How does a small helical protein grip a surface crowded with positive charge? This site on a YlxR family protein from an unclassified Quinella is lined with lysines and arginines, whose long, flexible side chains are already comfortable in water. Among them lie a few nonpolar side chains and stretches of accessible backbone. A binder has to repay the cost of displacing that water with well-placed contacts.

The target sequence, which may be one domain of the protein: MSKPINMRRCIVCRQVKHKSELLRVVKTADNFSLDLTGKQDGRGAYVCKSQDCVASLMKRRNLDKVFKTKLPDKLYDMIKEQVHM

The starting minibinder: PKSYSELSPEELIEKVAPKIEADIDDLIKNEGIPFSEELVYDVVQDYVPDAKINEVVAYFLEKYRGQ

In silico complex, binder last:
Amino acid sequence: MSKPINMRRCIVCRQVKHKSELLRVVKTADNFSLDLTGKQDGRGAYVCKSQDCVASLMKRRNLDKVFKTKLPDKLYDMIKEQVHM
Amino acid sequence: PKSYSELSPEELIEKVAPKIEADIDDLIKNEGIPFSEELVYDVVQDYVPDAKINEVVAYFLEKYRGQ
């Protein structure tokens, strides 16, 4: 059964969730950004808005593997700030 | 420059297809994930606006069905 259009898979826990439960990181032409609107064009990667997934993301740097390059530390810091612990 | 939502299906597919193909091939070859409709949706959803998903998925299902 295909996944509903408004569902995405978290790159950390691999669970499928509503986009509203996830943070979107987008790669535009030359930049990576935290896409708070969900409207930015580019390749997206999604992470649960949860302390557990974000903590694991900070340790494992899963976004680097998804985008096949080292993403800026500032971007990881911005993600952590979205999920205040 | 035109947003992905403003592009024709053909223009959007031309722009994203090389990246999507590379991701699908990598998942099949290097992760051992069998081809499926769910795999195509999963990859396409990361690249295109919601309104364009079905058209782009249909393109790739037709492409891979011929293999």

All structures and outcomes here are computed predictions, and none has been checked by experiment.

At the start, the binder's second helix supplies most of the interface through Tyr41, Asp42, Gln45, Asp46 and Tyr47. Its Tyr4 in a loop, Asp23 in the first helix and Asp50 in the third also meet the target. Each mutant is made from, and compared with, the best design so far, called the working design. Changes always refer to binder residues.

## Mutant 1: Tyr4Ser, Glu38Asp, Asp50Asn

Q: Gain, loss or no change from Tyr4Ser, Glu38Asp and Asp50Asn together?

A: A large predicted loss. Binder Tyr4 originally rests against target Asp41 and makes a backbone hydrogen bond to it, while binder Asp50 touches target Ile5 and forms salt bridges with Arg8 and Lys19. Binder Glu38 has no steady partner. The mutant cannot be placed reliably on the target. Removing the ring or the charge could be responsible, but their effects are not separated.

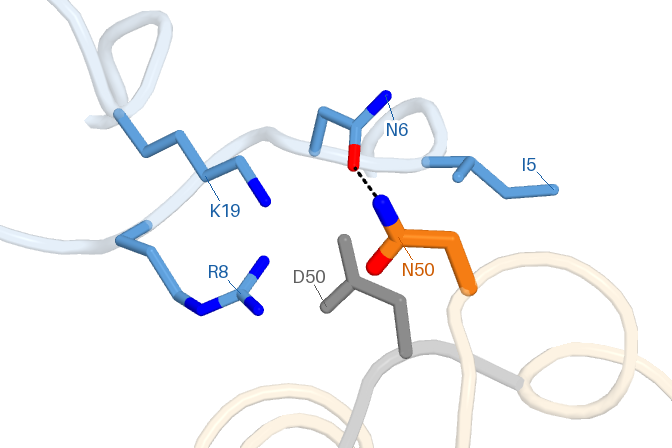
Asp50Asn near target Ile5, Arg8 and Lys19, with the old side chain gray, the new one orange and target residues blue. Only one of the repeated predictions is pictured each time, with dashes for its possible hydrogen bonds; a bond that most other predictions lack is treated as absent in the text.

## Mutant 2: Asp42Gln

Q: Is the Asp42Gln mutant predicted to be a stronger binder than the working design, or a weaker one?

A: A weaker one. From the second helix, binder Asp42 forms salt bridges with target Lys3 and Arg9. Neutral glutamine only grazes Arg9, and binder Gln45 also loses its hydrogen bond to the backbone of target Pro4. Negative charge seems useful between these basic side chains.

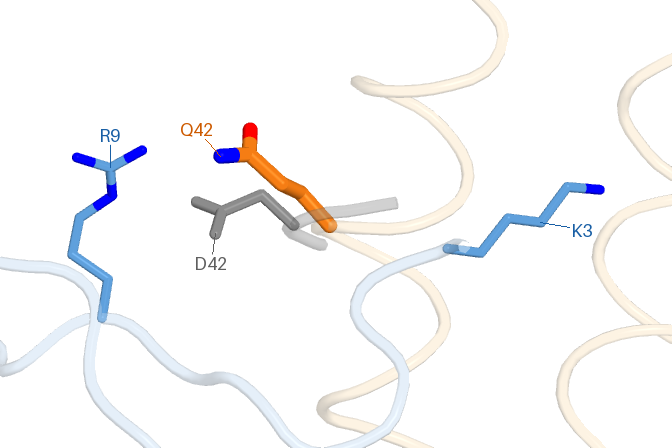
Asp42Gln beside target Lys3 and Arg9.

## Mutant 3: Tyr4Phe, Glu38Asp, Asp50Leu

Q: In which bin does the combination of Tyr4Phe, Glu38Asp and Asp50Leu belong: stronger binder, weaker binder or no change?

A: Weaker binder, by a wide predicted margin. No dependable bound arrangement emerges. Phenylalanine keeps a ring for target Asp41, and leucine could in principle suit target Ile5, but it cannot pair with the target's Arg8 and Lys19. Losing the charge of binder Asp50 is a plausible cause, although Glu38Asp is also shared with mutant 1.

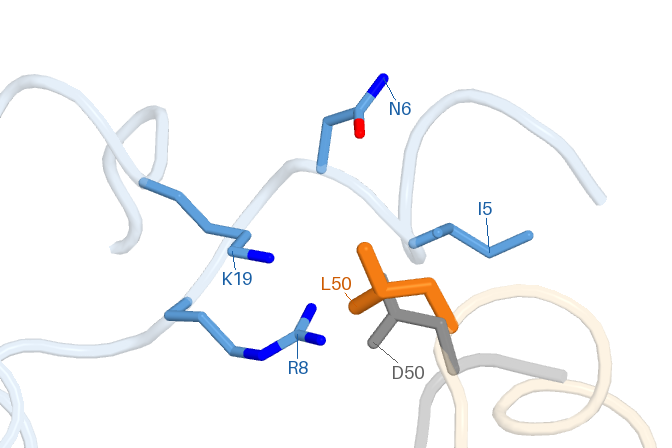
Asp50Leu among target Ile5, Asn6, Arg8 and Lys19.

## Mutant 4: Glu38Gln, Asp46Glu, Ile53Glu

Q: What verdict would you give Glu38Gln, Asp46Glu and Ile53Glu for binding the target?

A: Unfavourable; predicted binding drops sharply. In the working design, binder Asp46 hydrogen-bonds to target Gly44, backbone to backbone, and Ile53 in the binder's third helix brushes target Ile5 and Arg8. The mutant's position on the target is uncertain, so its contacts cannot explain the drop. Replacing a nonpolar isoleucine with a charge might disturb the binder's own packing.

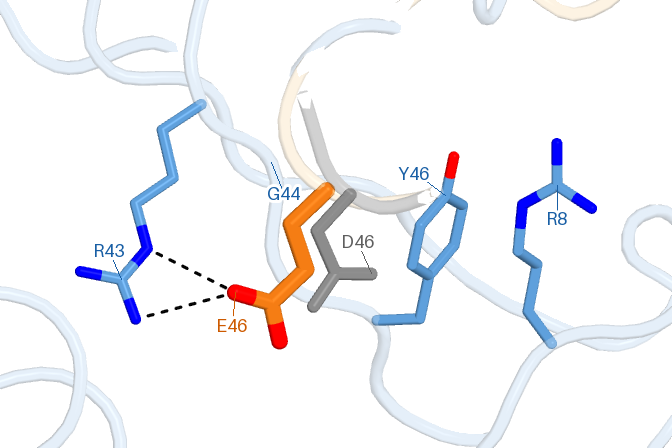
Asp46Glu with target Arg8, Arg43, Gly44 and Tyr46.

## Mutant 5: Tyr41Phe

Q: Does Tyr41Phe bring a gain, a loss or no change?

A: A predicted gain. In the binder's second helix, Tyr41 lies against target Ser2. Without its hydroxyl, the ring instead settles against target Lys3 and Ile5. A wholly nonpolar ring probably suits the isoleucine and the hydrocarbon stem of the lysine better. Phe41 is carried forward in the working design.

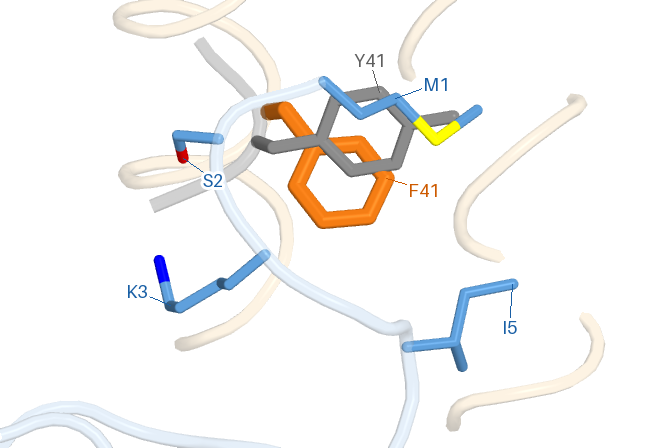
Tyr41Phe alongside target Met1, Ser2, Lys3 and Ile5.

## Mutant 6: Tyr4Trp

Q: Which better describes the Tyr4Trp mutant: a stronger predicted binder than the working design, or a weaker one?

A: A weaker one. Tryptophan keeps the loop's contacts with target Asp41 and extends to Gly42, while binder Asp46 gains a salt bridge with target Arg43. However, binder Phe41 loses touch with target Ile5. That loss elsewhere may outweigh what the larger ring adds.

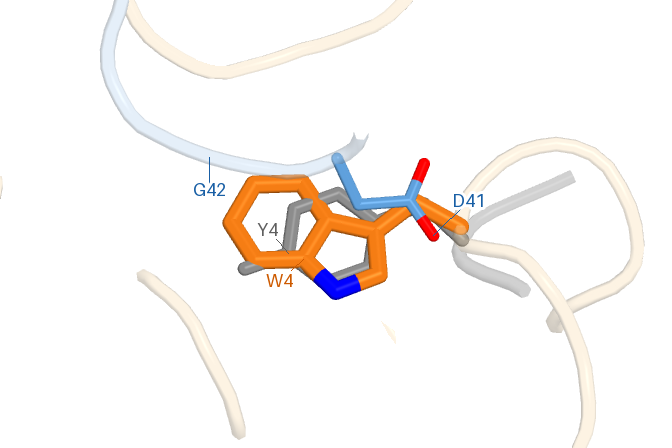
Tyr4Trp next to target Asp41 and Gly42.

## Mutant 7: Gln45Glu

Q: How would you sort Gln45Glu: stronger binder, weaker binder or no change?

A: Weaker binder, as modelled. In the working design, Gln45 hydrogen-bonds to target Lys3 and to the backbone of target Pro4, Ile5 and Met7. Glutamate keeps the existing contacts with target Arg8 and adds salt bridges to Lys3 and Arg8, but gives up that hydrogen-bond network. An amide can both donate and accept hydrogen bonds, whereas a carboxylate only accepts, and here that versatility appears to be worth more than charge.

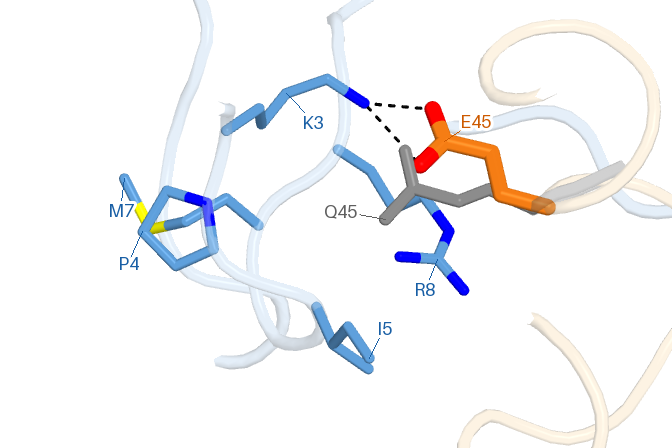
Gln45Glu with target Lys3, Pro4, Ile5, Met7 and Arg8.

## Mutant 8: Glu38Met, Pro49Ile, Asn54Gln

Q: What is your verdict on Glu38Met, Pro49Ile and Asn54Gln together?

A: Unfavourable; computed binding goes down. Binder position 38 trades its current contact with target Met1 for Lys3. In a binder loop, Pro49 grazes target Asp41, whereas isoleucine leans on target Lys39. Binder position 54 loses its faint contact with target Ile5, and binder Phe41, Gln45 and Asp50 also let go of Ile5. This loosening may explain the result, though no single change can be blamed.

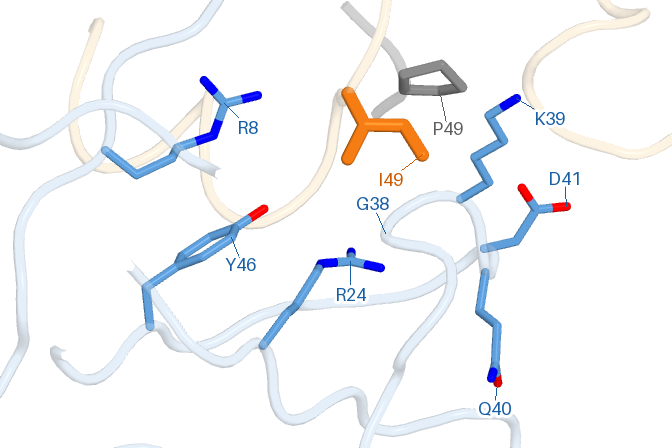
Pro49Ile amid target residues including Lys39, Gln40 and Asp41.

## Mutant 9: Asp46Pro

Q: Gain, loss or no change from Asp46Pro?

A: A large predicted loss, with no trustworthy model of the complex. Binder Asp46 uses its backbone to bond with that of target Gly44. Proline lacks a backbone NH and tends to distort helices, so it probably spoils the local shape on which this pairing depends.

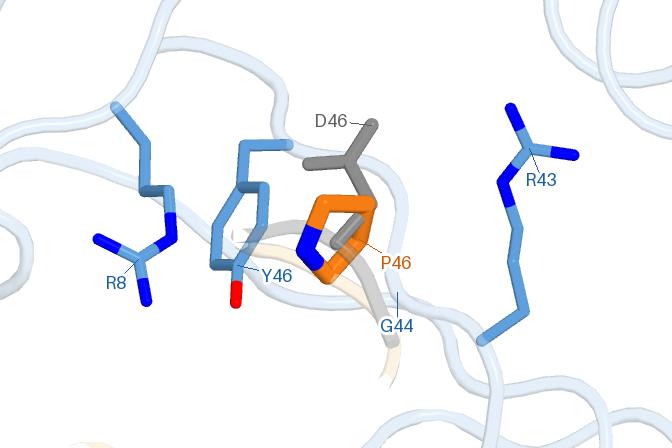
Asp46Pro, overlaid on the working design's bound position, near target Arg8, Arg43, Gly44 and Tyr46.

## Mutant 10: Lys19Glu, Glu38Met, Ile53Asp

Q: Do Lys19Glu, Glu38Met and Ile53Asp make a stronger binder than the working design, or a weaker one?

A: A much weaker one is predicted, and its placement is unresolved. Beforehand, binder Lys19 in the first helix has no steady target contact, Glu38 touches target Met1, and Ile53 only skims target Ile5 and Arg8. Such modest contacts hardly explain the fall. As in mutant 4, an acid replaces binder Ile53, again hinting at a structural role for the isoleucine.

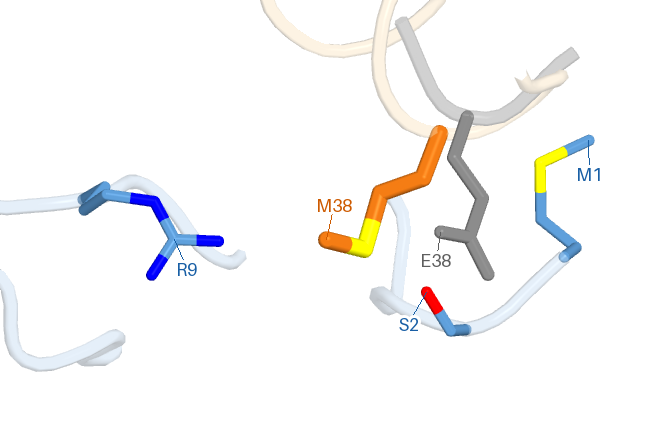
Glu38Met near target Met1, Ser2 and Arg9.

## Mutant 11: Tyr47Ile

Q: Which bin fits Tyr47Ile: stronger binder, weaker binder or no change?

A: Weaker binder, by prediction. At this second-helix position, both side chains rest on target Arg43, so the partner is unchanged. Shape may be the difference: a flat aromatic ring can stack against arginine's charged group in a way that branched isoleucine cannot.

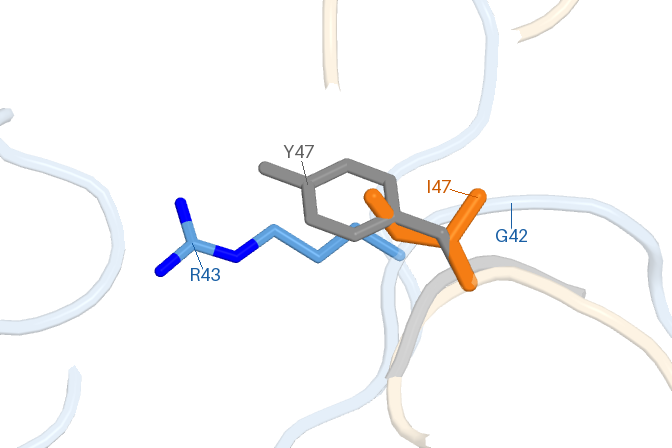
Tyr47Ile beside target Gly42 and Arg43.

## Mutant 12: Asp42Ser

Q: What verdict does Asp42Ser earn for binding the target?

A: Unfavourable; predicted binding falls. The salt bridges to target Lys3 and Arg9 disappear, and the short, neutral serine scarcely reaches Lys3. Together with the glutamine result, this suggests that polarity alone cannot replace the acid.

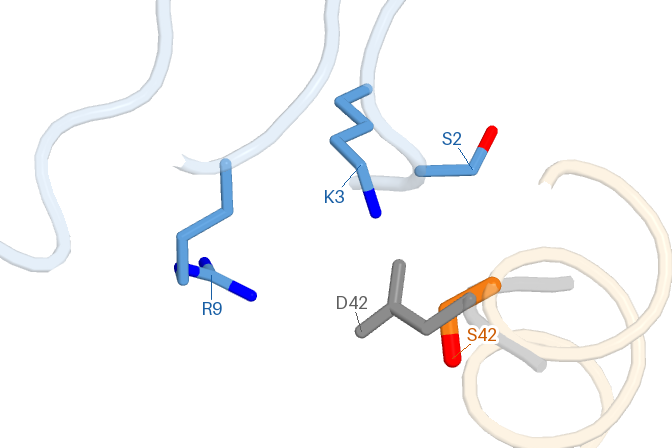
Asp42Ser with target Ser2, Lys3 and Arg9.

## Mutant 13: Asp42Glu, Tyr47Trp, Gly66Ser

Q: Gain, loss or no change from combining Asp42Glu, Tyr47Trp and Gly66Ser?

A: A gain in computed binding. Binder Glu42 preserves the salt bridges to target Lys3 and Arg9, and the broader ring of Trp47 covers target Gly42 as well as Arg43. Binder position 66, in the third helix, has no steady target contact before or after. Retained charge with extra aromatic surface is a reasonable explanation, but no change is tested alone. All three enter the working design.

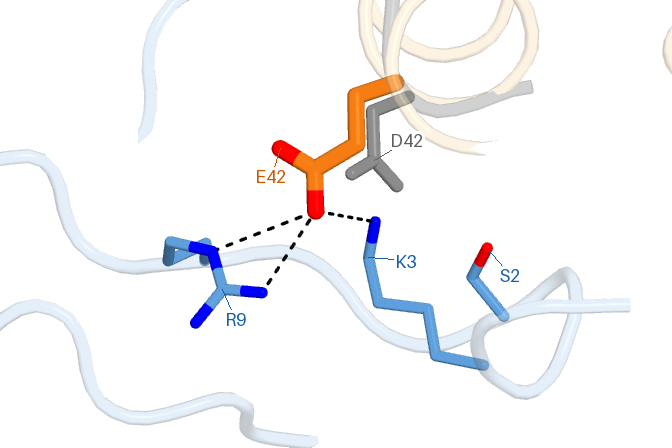
Asp42Glu near target Ser2, Lys3 and Arg9.

## Mutant 14: Glu42Arg

Q: Is the Glu42Arg mutant expected to bind more strongly than the working design, or more weakly?

A: More weakly. The salt bridges to target Lys3 and Arg9 give way to a positive charge close to target Arg9 and Arg14, where repulsion is likely. Binder Gln45 also loses its hydrogen bond to target Lys3.

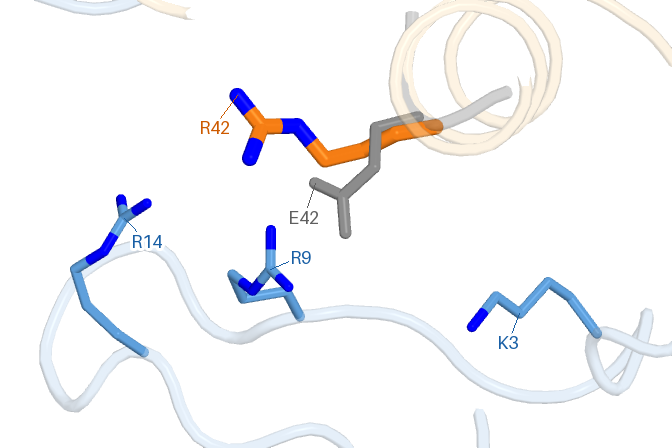
Glu42Arg among target Lys3, Arg9 and Arg14.

## Mutant 15: Asp26Leu, Glu42Lys, Asp50Val

Q: Where would you file Asp26Leu, Glu42Lys and Asp50Val together: stronger binder, weaker binder or no change?

A: Weaker binder, and the predicted drop is large. Each replaced acid has basic partners on the target: Lys68 for Asp26 in the binder's first helix, Lys3 and Arg9 for Glu42, and Arg8 and Lys19 for Asp50. The mutant finds no convincing way to dock, probably because so much complementary charge disappears at once.

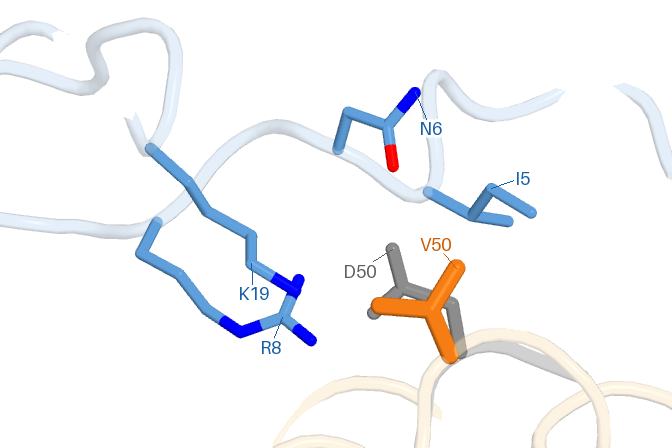
Asp50Val with target Ile5, Asn6, Arg8 and Lys19.

## Mutant 16: Tyr4Trp in a new setting

Q: What verdict would you give Tyr4Trp in the present working design?

A: Neutral; predicted binding is about flat. Tryptophan again keeps the contacts with target Asp41 and reaches Gly42, but binder Trp47 loses its own contact with that glycine, which may cancel the benefit. The contrast with mutant 6 shows that a change's effect can depend on the surrounding sequence. The working design keeps Tyr4.

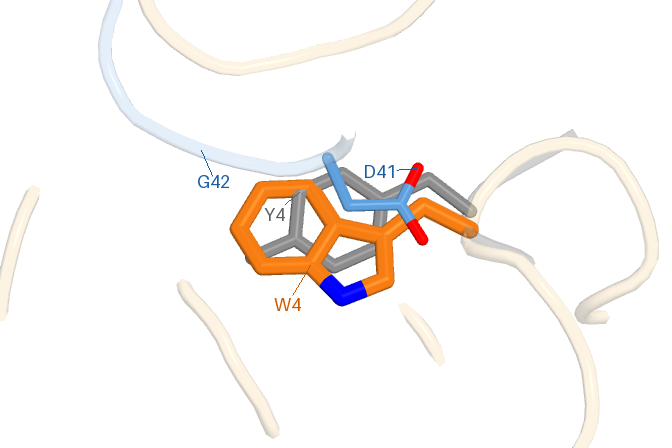
Tyr4Trp beside target Asp41 and Gly42.

## Mutant 17: Tyr4Trp, Asp46Asn, Ala51Asn

Q: Gain, loss or no change when Tyr4Trp comes with Asp46Asn and Ala51Asn?

A: A predicted gain. Binder Trp4 again takes over target Gly42 from binder Trp47. Asn46 gives up the aspartate's salt bridge with target Arg43 but keeps the backbone bond to Gly44, while position 51 in the binder's third helix still has no steady partner. Elsewhere in the binder, Glu31 gains a salt bridge with target Lys65, Glu42 nestles against target Arg9, and Gln45 loses its hydrogen bond to target Lys3.

Since Tyr4Trp alone is neutral here, the gain seems to need at least one of the new asparagines, perhaps through a small shift in how the binder sits. This mutant becomes the working design.

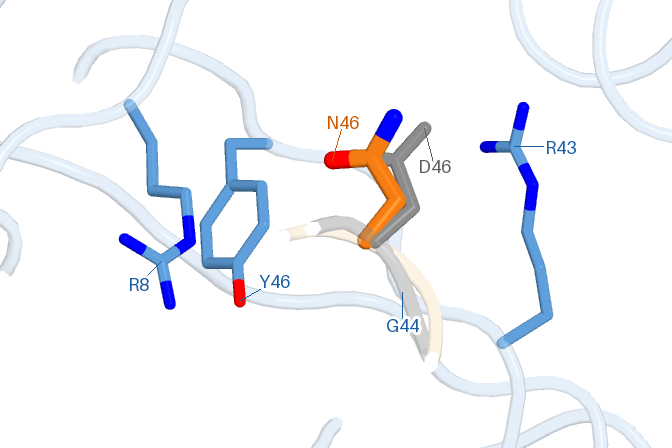
Asp46Asn near target Arg8, Arg43, Gly44 and Tyr46.

## Mutant 18: Val16Ile

Q: Does Val16Ile give a stronger predicted binder than the working design, or a weaker one?

A: A weaker one. Neither side chain steadily contacts the target. Further along the binder's first helix, however, Asp26 no longer nestles against target Lys68, and Glu31 loses its salt bridge with target Lys65. The added bulk may nudge this helix out of position.

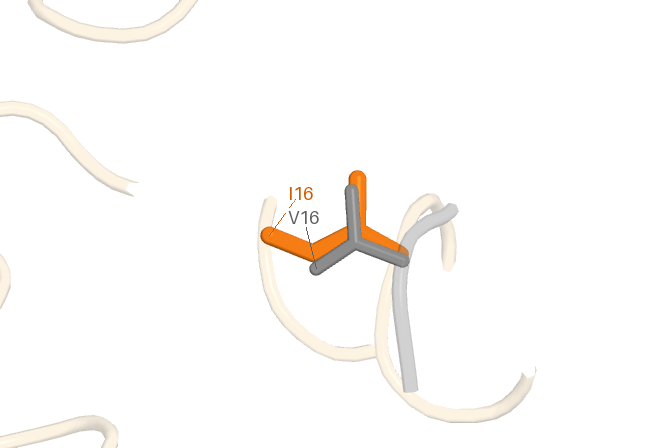
Val16Ile, with no target residue close enough to be drawn.

## Mutant 19: Ser3Pro, Asp23Tyr, Asn46Asp

Q: Which bin takes Ser3Pro, Asp23Tyr and Asn46Asp together: stronger binder, weaker binder or no change?

A: Weaker binder, with a steep predicted decline. Binder position 23 exchanges its salt bridge with target Arg43 for a hydrogen bond and packing. Binder loop position 3 still grazes target Asp41, and position 46 keeps its backbone bond to target Gly44. Binder Phe41 gains contact with target Ser2 and Gln45 bonds again to target Lys3, but the first helix loses its packing against target Lys68 and its salt bridge with target Lys65. Poorer anchoring of that helix may dominate, though the changes cannot be judged separately.

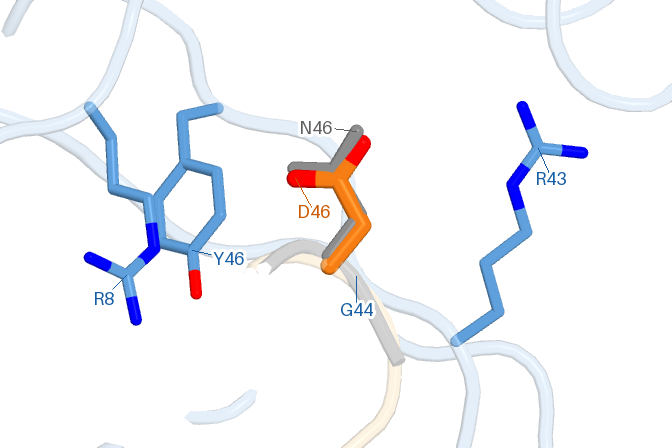
Asn46Asp with target Arg8, Arg43, Gly44 and Tyr46.

## The resulting design

Mutant 17 is the best overall. It carries Tyr4Trp, Tyr41Phe, Asp42Glu, Asp46Asn, Tyr47Trp, Ala51Asn and Gly66Ser, and is predicted to bind far better than the starting design, with a confidently modelled interface.

Its sequence: PKSWSELSPEELIEKVAPKIEADIDDLIKNEGIPFSEELVFEVVQNWVPDNKINEVVAYFLEKYRSQ

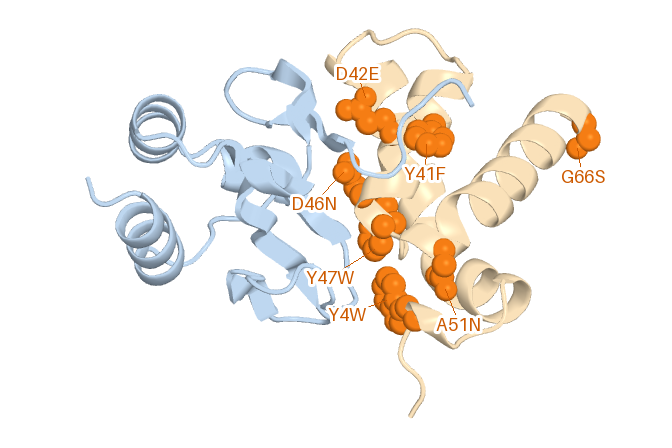
The whole final complex, with the target pale blue, the binder pale orange and side chains that differ from the start as orange spheres.

## What this target wants

The predictions favour acids placed opposite the target's basic residues: binder Asp23 facing Arg43, Asp26 facing Lys68, Glu31 facing Lys65, Asp or Glu at 42 facing Arg9, and Asp50 facing Arg8 and Lys19. The evidence is cleanest at binder position 42, where neutral and positive replacements each lose on their own.

They also favour hydrogen bonds to the target's backbone, from a glutamine at binder position 45 and from the main chain at 46, where Asp or Asn fits. Aromatic rings complete the binder's interface: Phe at 41 against target Lys3, Tyr or Trp at 47 against target Arg43, and Tyr or, depending on context, Trp at 4 against target Asp41.

On the binder, the predictions argue against proline at 46, glutamate at 45, isoleucine at 47 and even the small added bulk of isoleucine at 16. Less certainly, because these changes come only in combinations, they discourage removing the acids at 23 and 50 or putting an acid at 53.